A binder for this site on the Hpt domain-containing protein from Treponema sp. faces a surface of mixed chemistry. Leucine, methionine and valine side chains form a nonpolar patch on the target's helices, bordered by several acidic residues, an arginine and a glutamine. The problem is to cover the patch without stranding its polar neighbours, which need either water or a suitable partner.

The target sequence is: MSYYKKAEWIRPSFNSKFTGNENMETFNRTLALEMVGDEAELLQELERSFVYDKIFDIKTLENLEATDKLEAAAYVHSFKGAARQIAAEKAAFSGQKLEDVLRGKAQGDLKELNSEFSSMLSEAIEIIRKDIE

The starting design is a helical minibinder of 65 residues: MSVRDLVSEEDVERFVREFDGDAQRFYAKLGEFVEEHRSQLSAESFAELYDLLEEAVEEEERRRQ

Predicted structure:
């Protein structure tokens, strides 16, 4: 409605399942650099951490889902957070959908959502790895 | 070392108080905050800072209801 009431995005961006950015990117490097104050060296540290240090394992997630969905949600939350912090927007969105289902806030097919999240993370890792090189 | 050793409660309150915008405004303010503390930040402490500020903004948003 009102142009100057853009404050609404912050609420949806942090806690919303909405599709608020139809132009989501696999890796929004411009935004990632902006978030670290144009500090390219710090961005490279984040890139290396995301690609090499934080390894998603879909079998680990599947096992957690079979035993404790809240622990599965926490697992997903950790990777979703890392994706958001590096502006891997597609992965972060996919992770939010999956987490919401695991926490009982939405309905969805876990097998499909697990695969989607794993795929979006892998896609982001491939692109970000090339940015490191 | 905890990110709380790098940023005071006053810094967080100022960030939240001065925040008036959308997702792009949050990211821009975050970048300004990082620039102020850049010599003290690593990838790990940046992640902690991001979570701290995001949570603070979300808490304020809930309070405004």
């Amino acid at each position: 409605m009102s142009y100057y009431k853009k404050a609404e995005w912050i609420r949806p961006s942090f806690n919303s399942k909405f599709t608020g950015n139809e132009n989501m990117e696999t890796f929004n490097r411009t935004l990632a650099l902006e978030m670290v104050g144009d500090e390219a060296e710090l961005l490279q540290e984040l890139e290396r951490s995301f690609v090499y240090d934080k390894i998603f394992d879909i079998k680990t997630l599947e096992n957690l889902e079979a035993t404790d969905k809240l622990e599965a949600a926490a697992y997903v939350h950790s990777f979703k957070g890392a994706a958001r912090q590096i502006a891997a927007e597609k992965a972060a969105f996919s992770g939010q959908k999956l987490e919401d289902v695991l926490r009982g806030k939405a309905q969805g097919d876990l097998k499909e959502l697990n695969s989607e999240f794993s795929s979006m993370l892998s896609e982001a890792i491939e692109i970000i790895r090339k940015d490191i090189e | 070392m905890s990110v709380r050793d790098l940023v005071s409660e006053e810094d967080v309150e100022r960030f939240v108080r001065e925040f008036d915008g959308d997702a792009q405004r949050f990211y821009a303010k975050l970048g300004e905050f990082v620039e102020e503390h850049r010599s003290q930040l690593s990838a790990e402490s940046f992640a902690e800072l991001y979570d701290l500020l995001e949570e603070a903004v979300e808490e304020e948003e809930r309070r405004r209801q």

All structures here are models, and each change's effect on binding is computed rather than measured. Every variant is made from, and compared with, the best design so far, called the incumbent.

The first variant combines Tyr50Lys and Glu61Gln in the binder's third helix. Tyr50 rests against target Gln85, while Glu61 only grazes target Arg11. The result is a large predicted loss, and the model no longer settles on a reliable pose. Losing the aromatic ring is a plausible cause, although the two mutations are not separated.

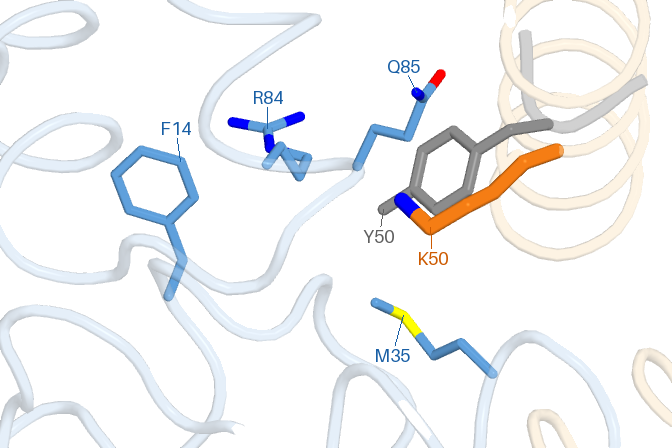
Binder mutation Tyr50Lys, with the old side chain in gray, the new one in orange, and target Phe14, Met35, Arg84 and Gln85 in blue. These views use one predicted model apiece and draw its polar contacts as dashes; the text counts only contacts that most of the models share.

Ala43Gln alters the beginning of the same helix, where the alanine lies against target Glu45 and Leu46 and makes a backbone hydrogen bond to Glu45. This mutation is predicted to be strongly deleterious. No dependable binding geometry emerges, which suggests that the helix approaches the target too closely to accommodate a longer side chain.

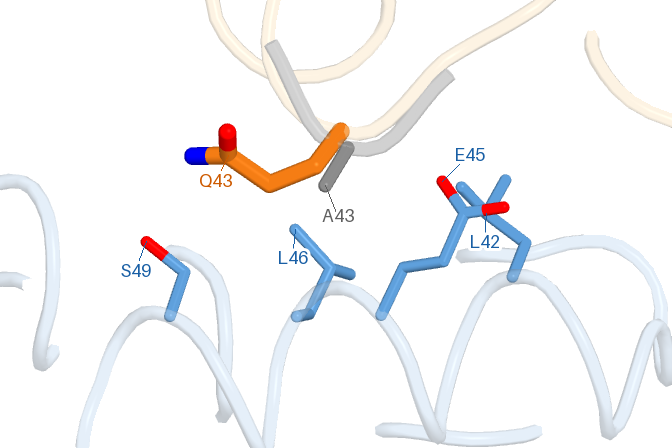
Binder mutation Ala43Gln beside target Leu42, Glu45, Leu46 and Ser49.

In the binder's second helix, Ala23Tyr is paired with Leu30Glu. Ala23 has no consistent contact with the target, whereas Leu30 meets target Met35. Together the mutations are predicted to diminish binding greatly, and the binder's placement becomes uncertain. Burying a carboxylate against methionine would be costly, but the added bulk at position 23 may also contribute.

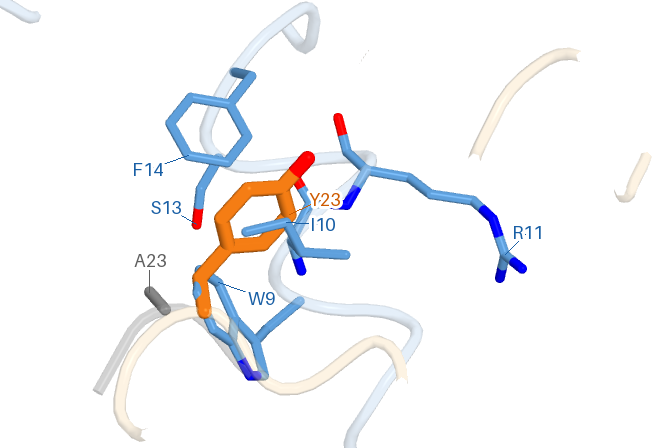
Ala23Tyr, superimposed on the incumbent's pose, with target Trp9, Ile10, Arg11, Ser13 and Phe14.

The next variant carries Tyr50Glu and Glu54Trp. These replace the ring that meets target Gln85 and a glutamate that touches target Phe14 and forms a salt bridge with target Arg84. A large predicted loss follows, with no trustworthy pose to inspect. Removal of the ring, of the ion pair or of both could account for it.

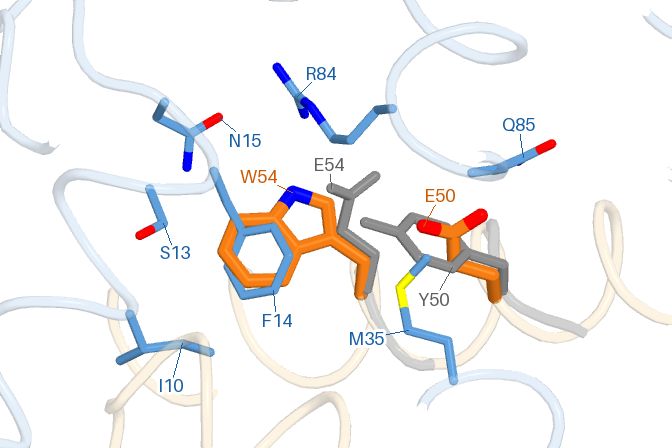
Tyr50Glu and Glu54Trp, overlaid on the incumbent's pose, with target residues including Phe14, Met35, Arg84 and Gln85.

Ala43Tyr puts an aromatic ring in place of the methyl group next to target Glu45 and Leu46. It is predicted to be deleterious, and the complex is poorly defined. Crowding is again the likely reason, though the contacts do not explain why tyrosine costs less than glutamine.

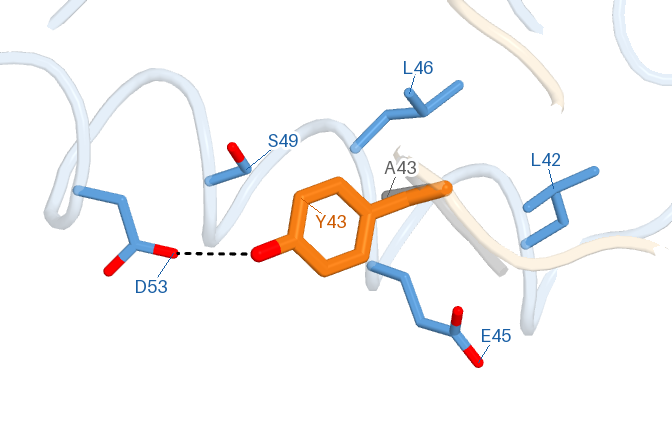
Binder mutation Ala43Tyr with target Leu42, Glu45, Leu46, Ser49 and Asp53.

Glu35Lys reverses a charge on the binder's second helix, at a position with no steady partner on the target. The mutation is predicted to boost binding. The binder shifts, and Lys35 lies against target Gly37 and forms a salt bridge with target Asp38. Because that loop also carries Glu39, a cation probably suits it better than another acid. This variant becomes the incumbent.

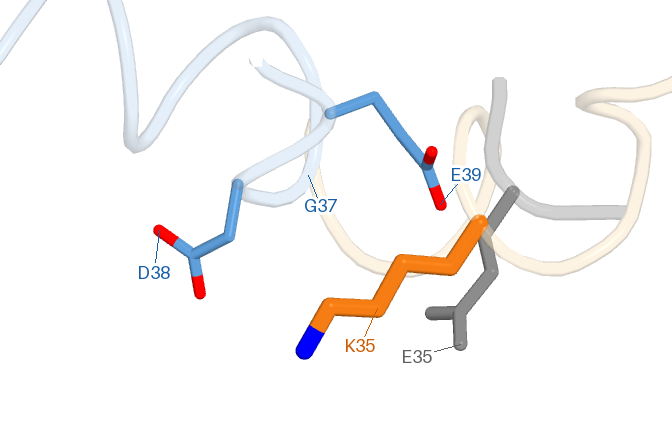
Binder mutation Glu35Lys beside target Gly37, Asp38 and Glu39.

Tyr50Arg changes only the binder's tyrosine, which now contacts target Arg84 as well as Gln85. The predicted loss is large. In an altered pose, the new arginine keeps the contact with Gln85 but not with Arg84, and binder Asp51 loses its hydrogen bond to Gln85. A flexible cation is probably a poor substitute for a flat, neutral ring beside the target's own arginine.

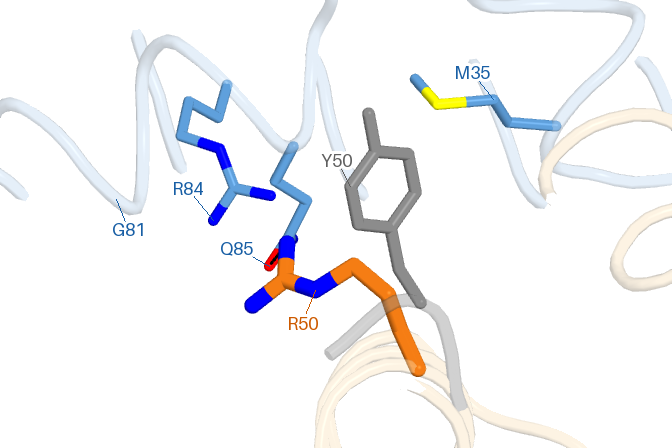
Binder mutation Tyr50Arg with target Met35, Gly81, Arg84 and Gln85.

Tyr27Gln and Glu54Asn affect two helices at once. Binder Tyr27 covers target Phe18, Leu31 and Met35, and binder Glu54 engages target Phe14 and Arg84. The pair is predicted to diminish binding sharply. As the binder moves, Gln27 still reaches Leu31 and Met35 but not Phe18, and Asn54 holds no lasting contact. Reduced nonpolar burial and the missing salt bridge may both matter.

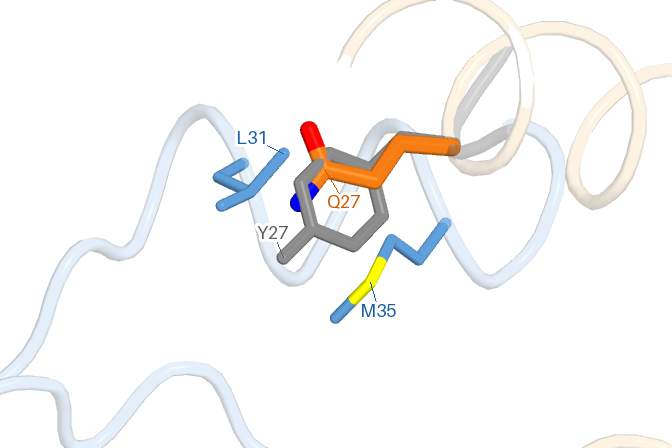
Tyr27Gln with target Leu31 and Met35, the earlier binder superimposed on the variant's pose.

Lys35Thr replaces the binder lysine that touches target Gly37 and pairs with Asp38. It is predicted to be strongly deleterious. Threonine only brushes Gly37 and has no charge to offer Asp38. Taken with the original glutamate, this suggests that the position needs both reach and a positive charge.

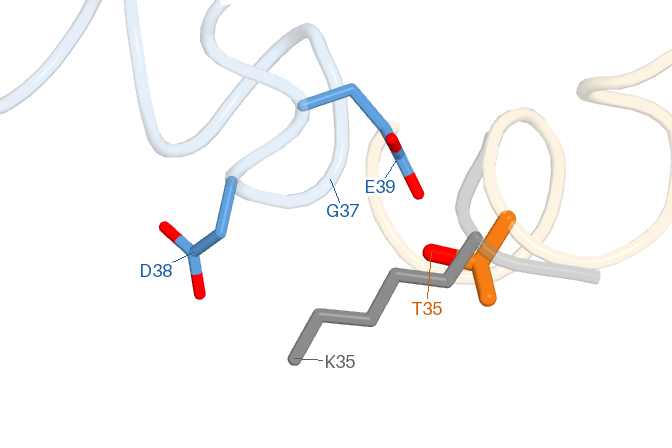
Binder mutation Lys35Thr beside target Gly37, Asp38 and Glu39.

Ser42Asp and Ser45Leu lie where a binder loop enters the third helix. Ser42 lightly touches target Leu42 and Glu45, and Ser45 makes no regular contact. The outcome is a predicted gain. Asp42 has the same marginal contacts and Leu45 has none, although a distant salt bridge appears between binder Glu61 and target Arg11. Local contacts therefore do not explain the gain. One possibility is a steadier helix, since aspartate can cap a helix's amino end and leucine favors helical structure more than serine does. Both mutations are carried forward.

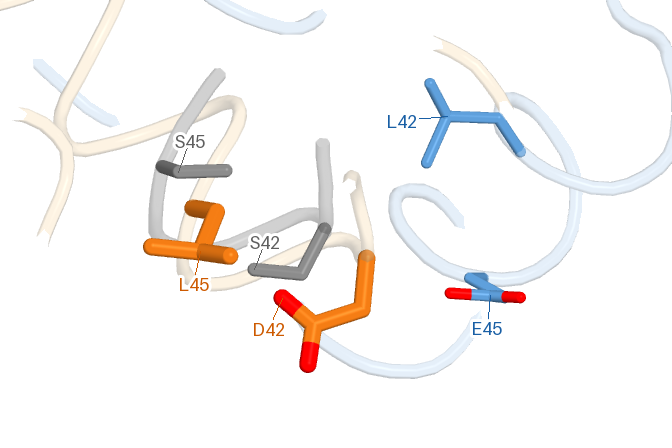
Binder mutations Ser42Asp and Ser45Leu with target Leu42 and Glu45.

Phe19Val shrinks a side chain in the binder's first helix that, in the incumbent, leans on target Phe14. The mutation is predicted to be beneficial. Yet Val19 has no persistent target contact, the pose changes, and the salt bridge from binder Glu61 to target Arg11 disappears. The contacts offer no clear reason, though a smaller residue might let the binder seat itself better. Val19 is kept in the new incumbent.

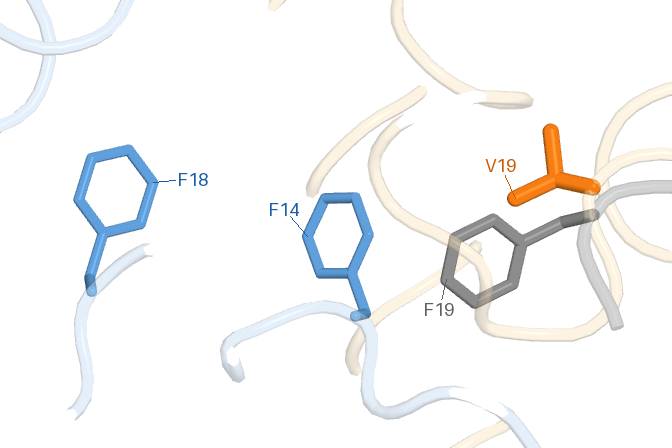
Binder mutation Phe19Val with target Phe14 and Phe18.

Asp22Trp, in a binder loop, is combined with Gly31His in the second helix. Asp22 has no stable contact at this stage, and Gly31 skims target Glu34, Met35 and Gly37. This variant is predicted to diminish binding. His31 makes a hydrogen bond to the backbone of target Glu34 and presses against that residue, Gly37 and Asp38. Trp22 grazes target Ile10 and Arg11, and binder Val34 gains a contact with Gly37. The added contacts may cost more in crowding or desolvation than they return, and either mutation could be responsible.

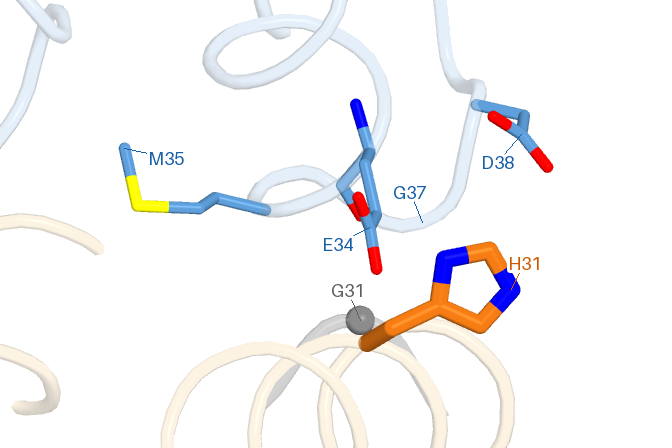
Binder mutation Gly31His with target Glu34, Met35, Gly37 and Asp38.

Tyr50Phe and Glu58Met make the third helix less polar, at positions that contact target Arg84 and Gln85 in the first case and target Phe14 in the second. The combination is predicted to be neutral, so the incumbent stands. Both new residues preserve those contacts, and Phe50 also reaches target Met35. Packing may matter more than the polar tips of these side chains, although opposing effects could be cancelling.

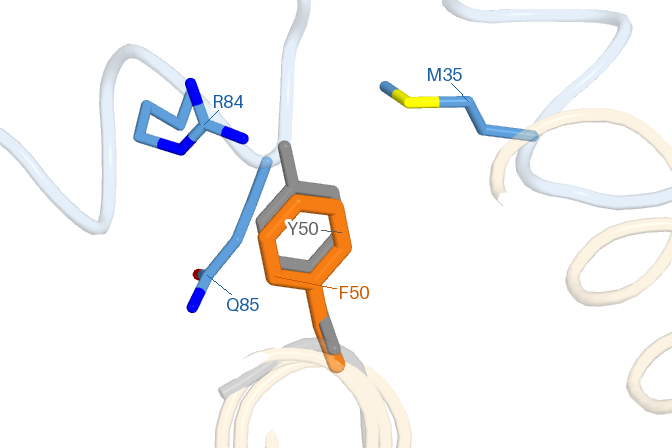
Binder mutation Tyr50Phe with target Met35, Arg84 and Gln85.

Ala43Asp and Ala47Glu introduce two acids on successive turns of the third helix. Ala43 sits against target Glu45 and Leu46, and the alanines make backbone hydrogen bonds to target Glu45 and Gln85, respectively. The result is a large predicted loss. In the model both residues find different target partners: Asp43 touches Ala82 and pairs with Lys54, while Glu47 contacts His77 and Gly81 and pairs with Lys80 and Arg84. Extra bulk and repulsion near Glu45 probably displace the helix, and the new salt bridges do not appear to compensate.

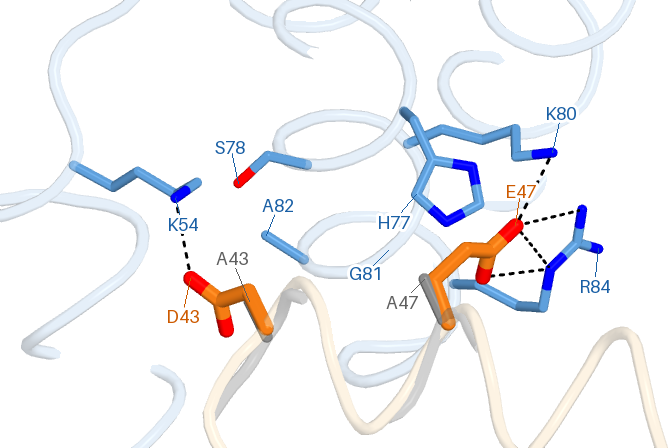
Ala43Asp and Ala47Glu, with the earlier binder overlaid on the variant's pose, among target residues including Lys54, His77, Lys80 and Arg84.

Tyr50Phe on its own removes just the hydroxyl from the ring lying against target Arg84 and Gln85. Predicted binding is essentially unchanged, and the incumbent retains tyrosine. Phe50 again adds target Met35, and a shift in pose brings binder Tyr27 against target Phe18 and binder Glu54 into packing contact with target Arg84. Since every variant with a charged residue at position 50 shows a large predicted loss, the neutral ring seems to be the important feature.

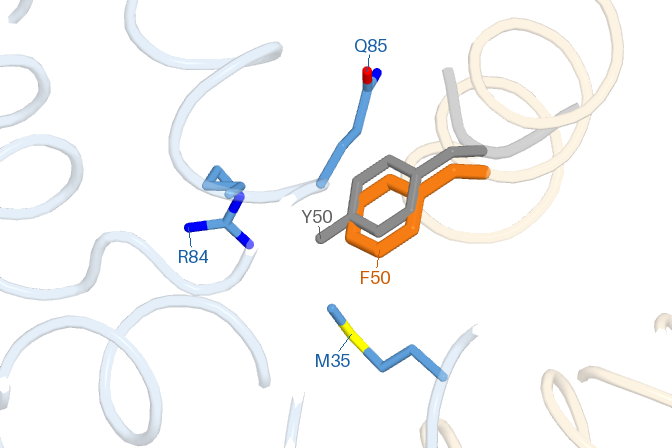
The single binder mutation Tyr50Phe beside target Met35, Arg84 and Gln85.

Phe46Ile substitutes a branched aliphatic side chain for the third-helix ring that spans target Met35, Val36 and Leu46. It is predicted to be deleterious. Ile46 keeps Leu46 but exchanges the other two for target Leu42 and Gln85. As the binder moves, its Ala43 leaves target Glu45 and Leu46 for a backbone hydrogen bond to Gln85, its Lys35 meets target Glu39, and its Asp51 hydrogen bonds to target His77. Hydrophobicity alone appears insufficient, perhaps because isoleucine cannot span the patch.

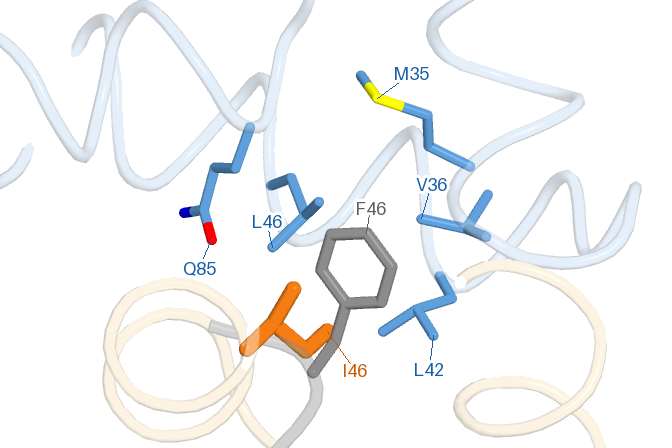
Binder mutation Phe46Ile with target Met35, Val36, Leu42, Leu46 and Gln85.

Val3Leu, near the binder's amino terminus, is paired with Lys29Arg in the second helix. Neither original residue has a regular target contact. The variant is predicted to be neutral and is not adopted. The replacements also stay clear of the target, which probably explains why these conservative changes matter so little.

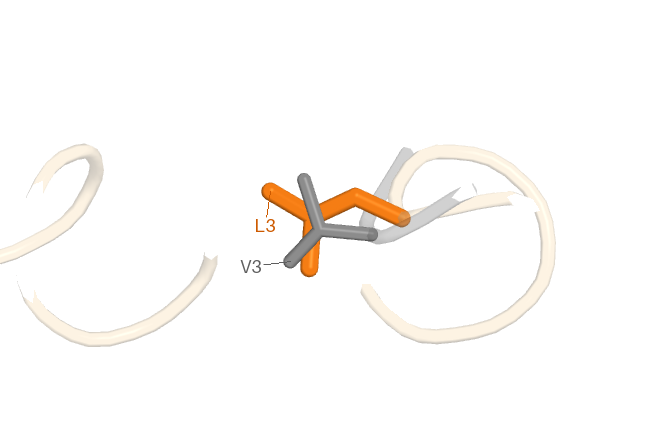
Binder mutation Val3Leu, with no target residue near enough to be drawn.

The best design of the series thus carries Phe19Val, Glu35Lys, Ser42Asp and Ser45Leu. It shows a large predicted gain over the start, and its interface is modelled with confidence.

Its sequence is: MSVRDLVSEEDVERFVREVDGDAQRFYAKLGEFVKEHRSQLDAELFAELYDLLEEAVEEEERRRQ

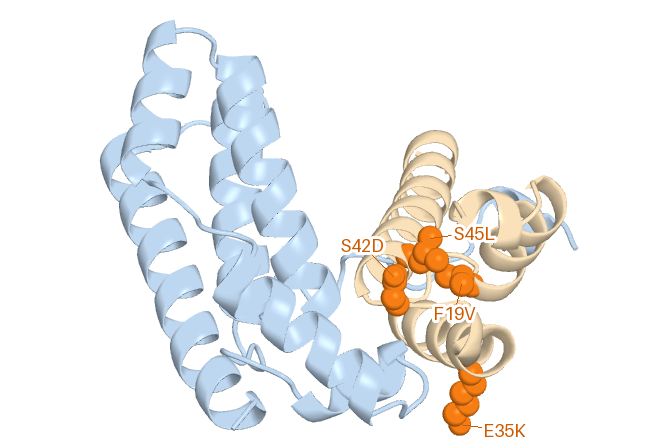
The whole final complex, with the target in pale blue, the binder in pale orange, and side chains that differ from the start as orange spheres.

Against this target, the predictions favor a well-fitted nonpolar centre. Binder Tyr27, Leu30, Val34 and Phe46 together cover target Leu31, Met35, Val36 and Leu46, with phenylalanine preferred to isoleucine at binder position 46. Position 50 calls for an uncharged aromatic ring, either tyrosine or phenylalanine, against target Arg84 and Gln85. Alanine is favored at binder position 43, where the helix comes close enough for a backbone hydrogen bond, and possibly at 47, which is changed only in combination.

Around that centre, the predictions favor complementary polar groups, most clearly a lysine at binder position 35 facing target Asp38. The model also pairs binder Arg38, Asp51 and Glu54 with target Glu39, Gln85 and Arg84, respectively, though no variant isolates their contributions. Outside the main contacts, valine at 19 and the combination of Asp42 and Leu45 are predicted to help for less certain reasons. The changes to avoid are bulk at 43, charge at 50, loss of the cation at 35 and, more tentatively, an acid at 30 or the removal of one at 54.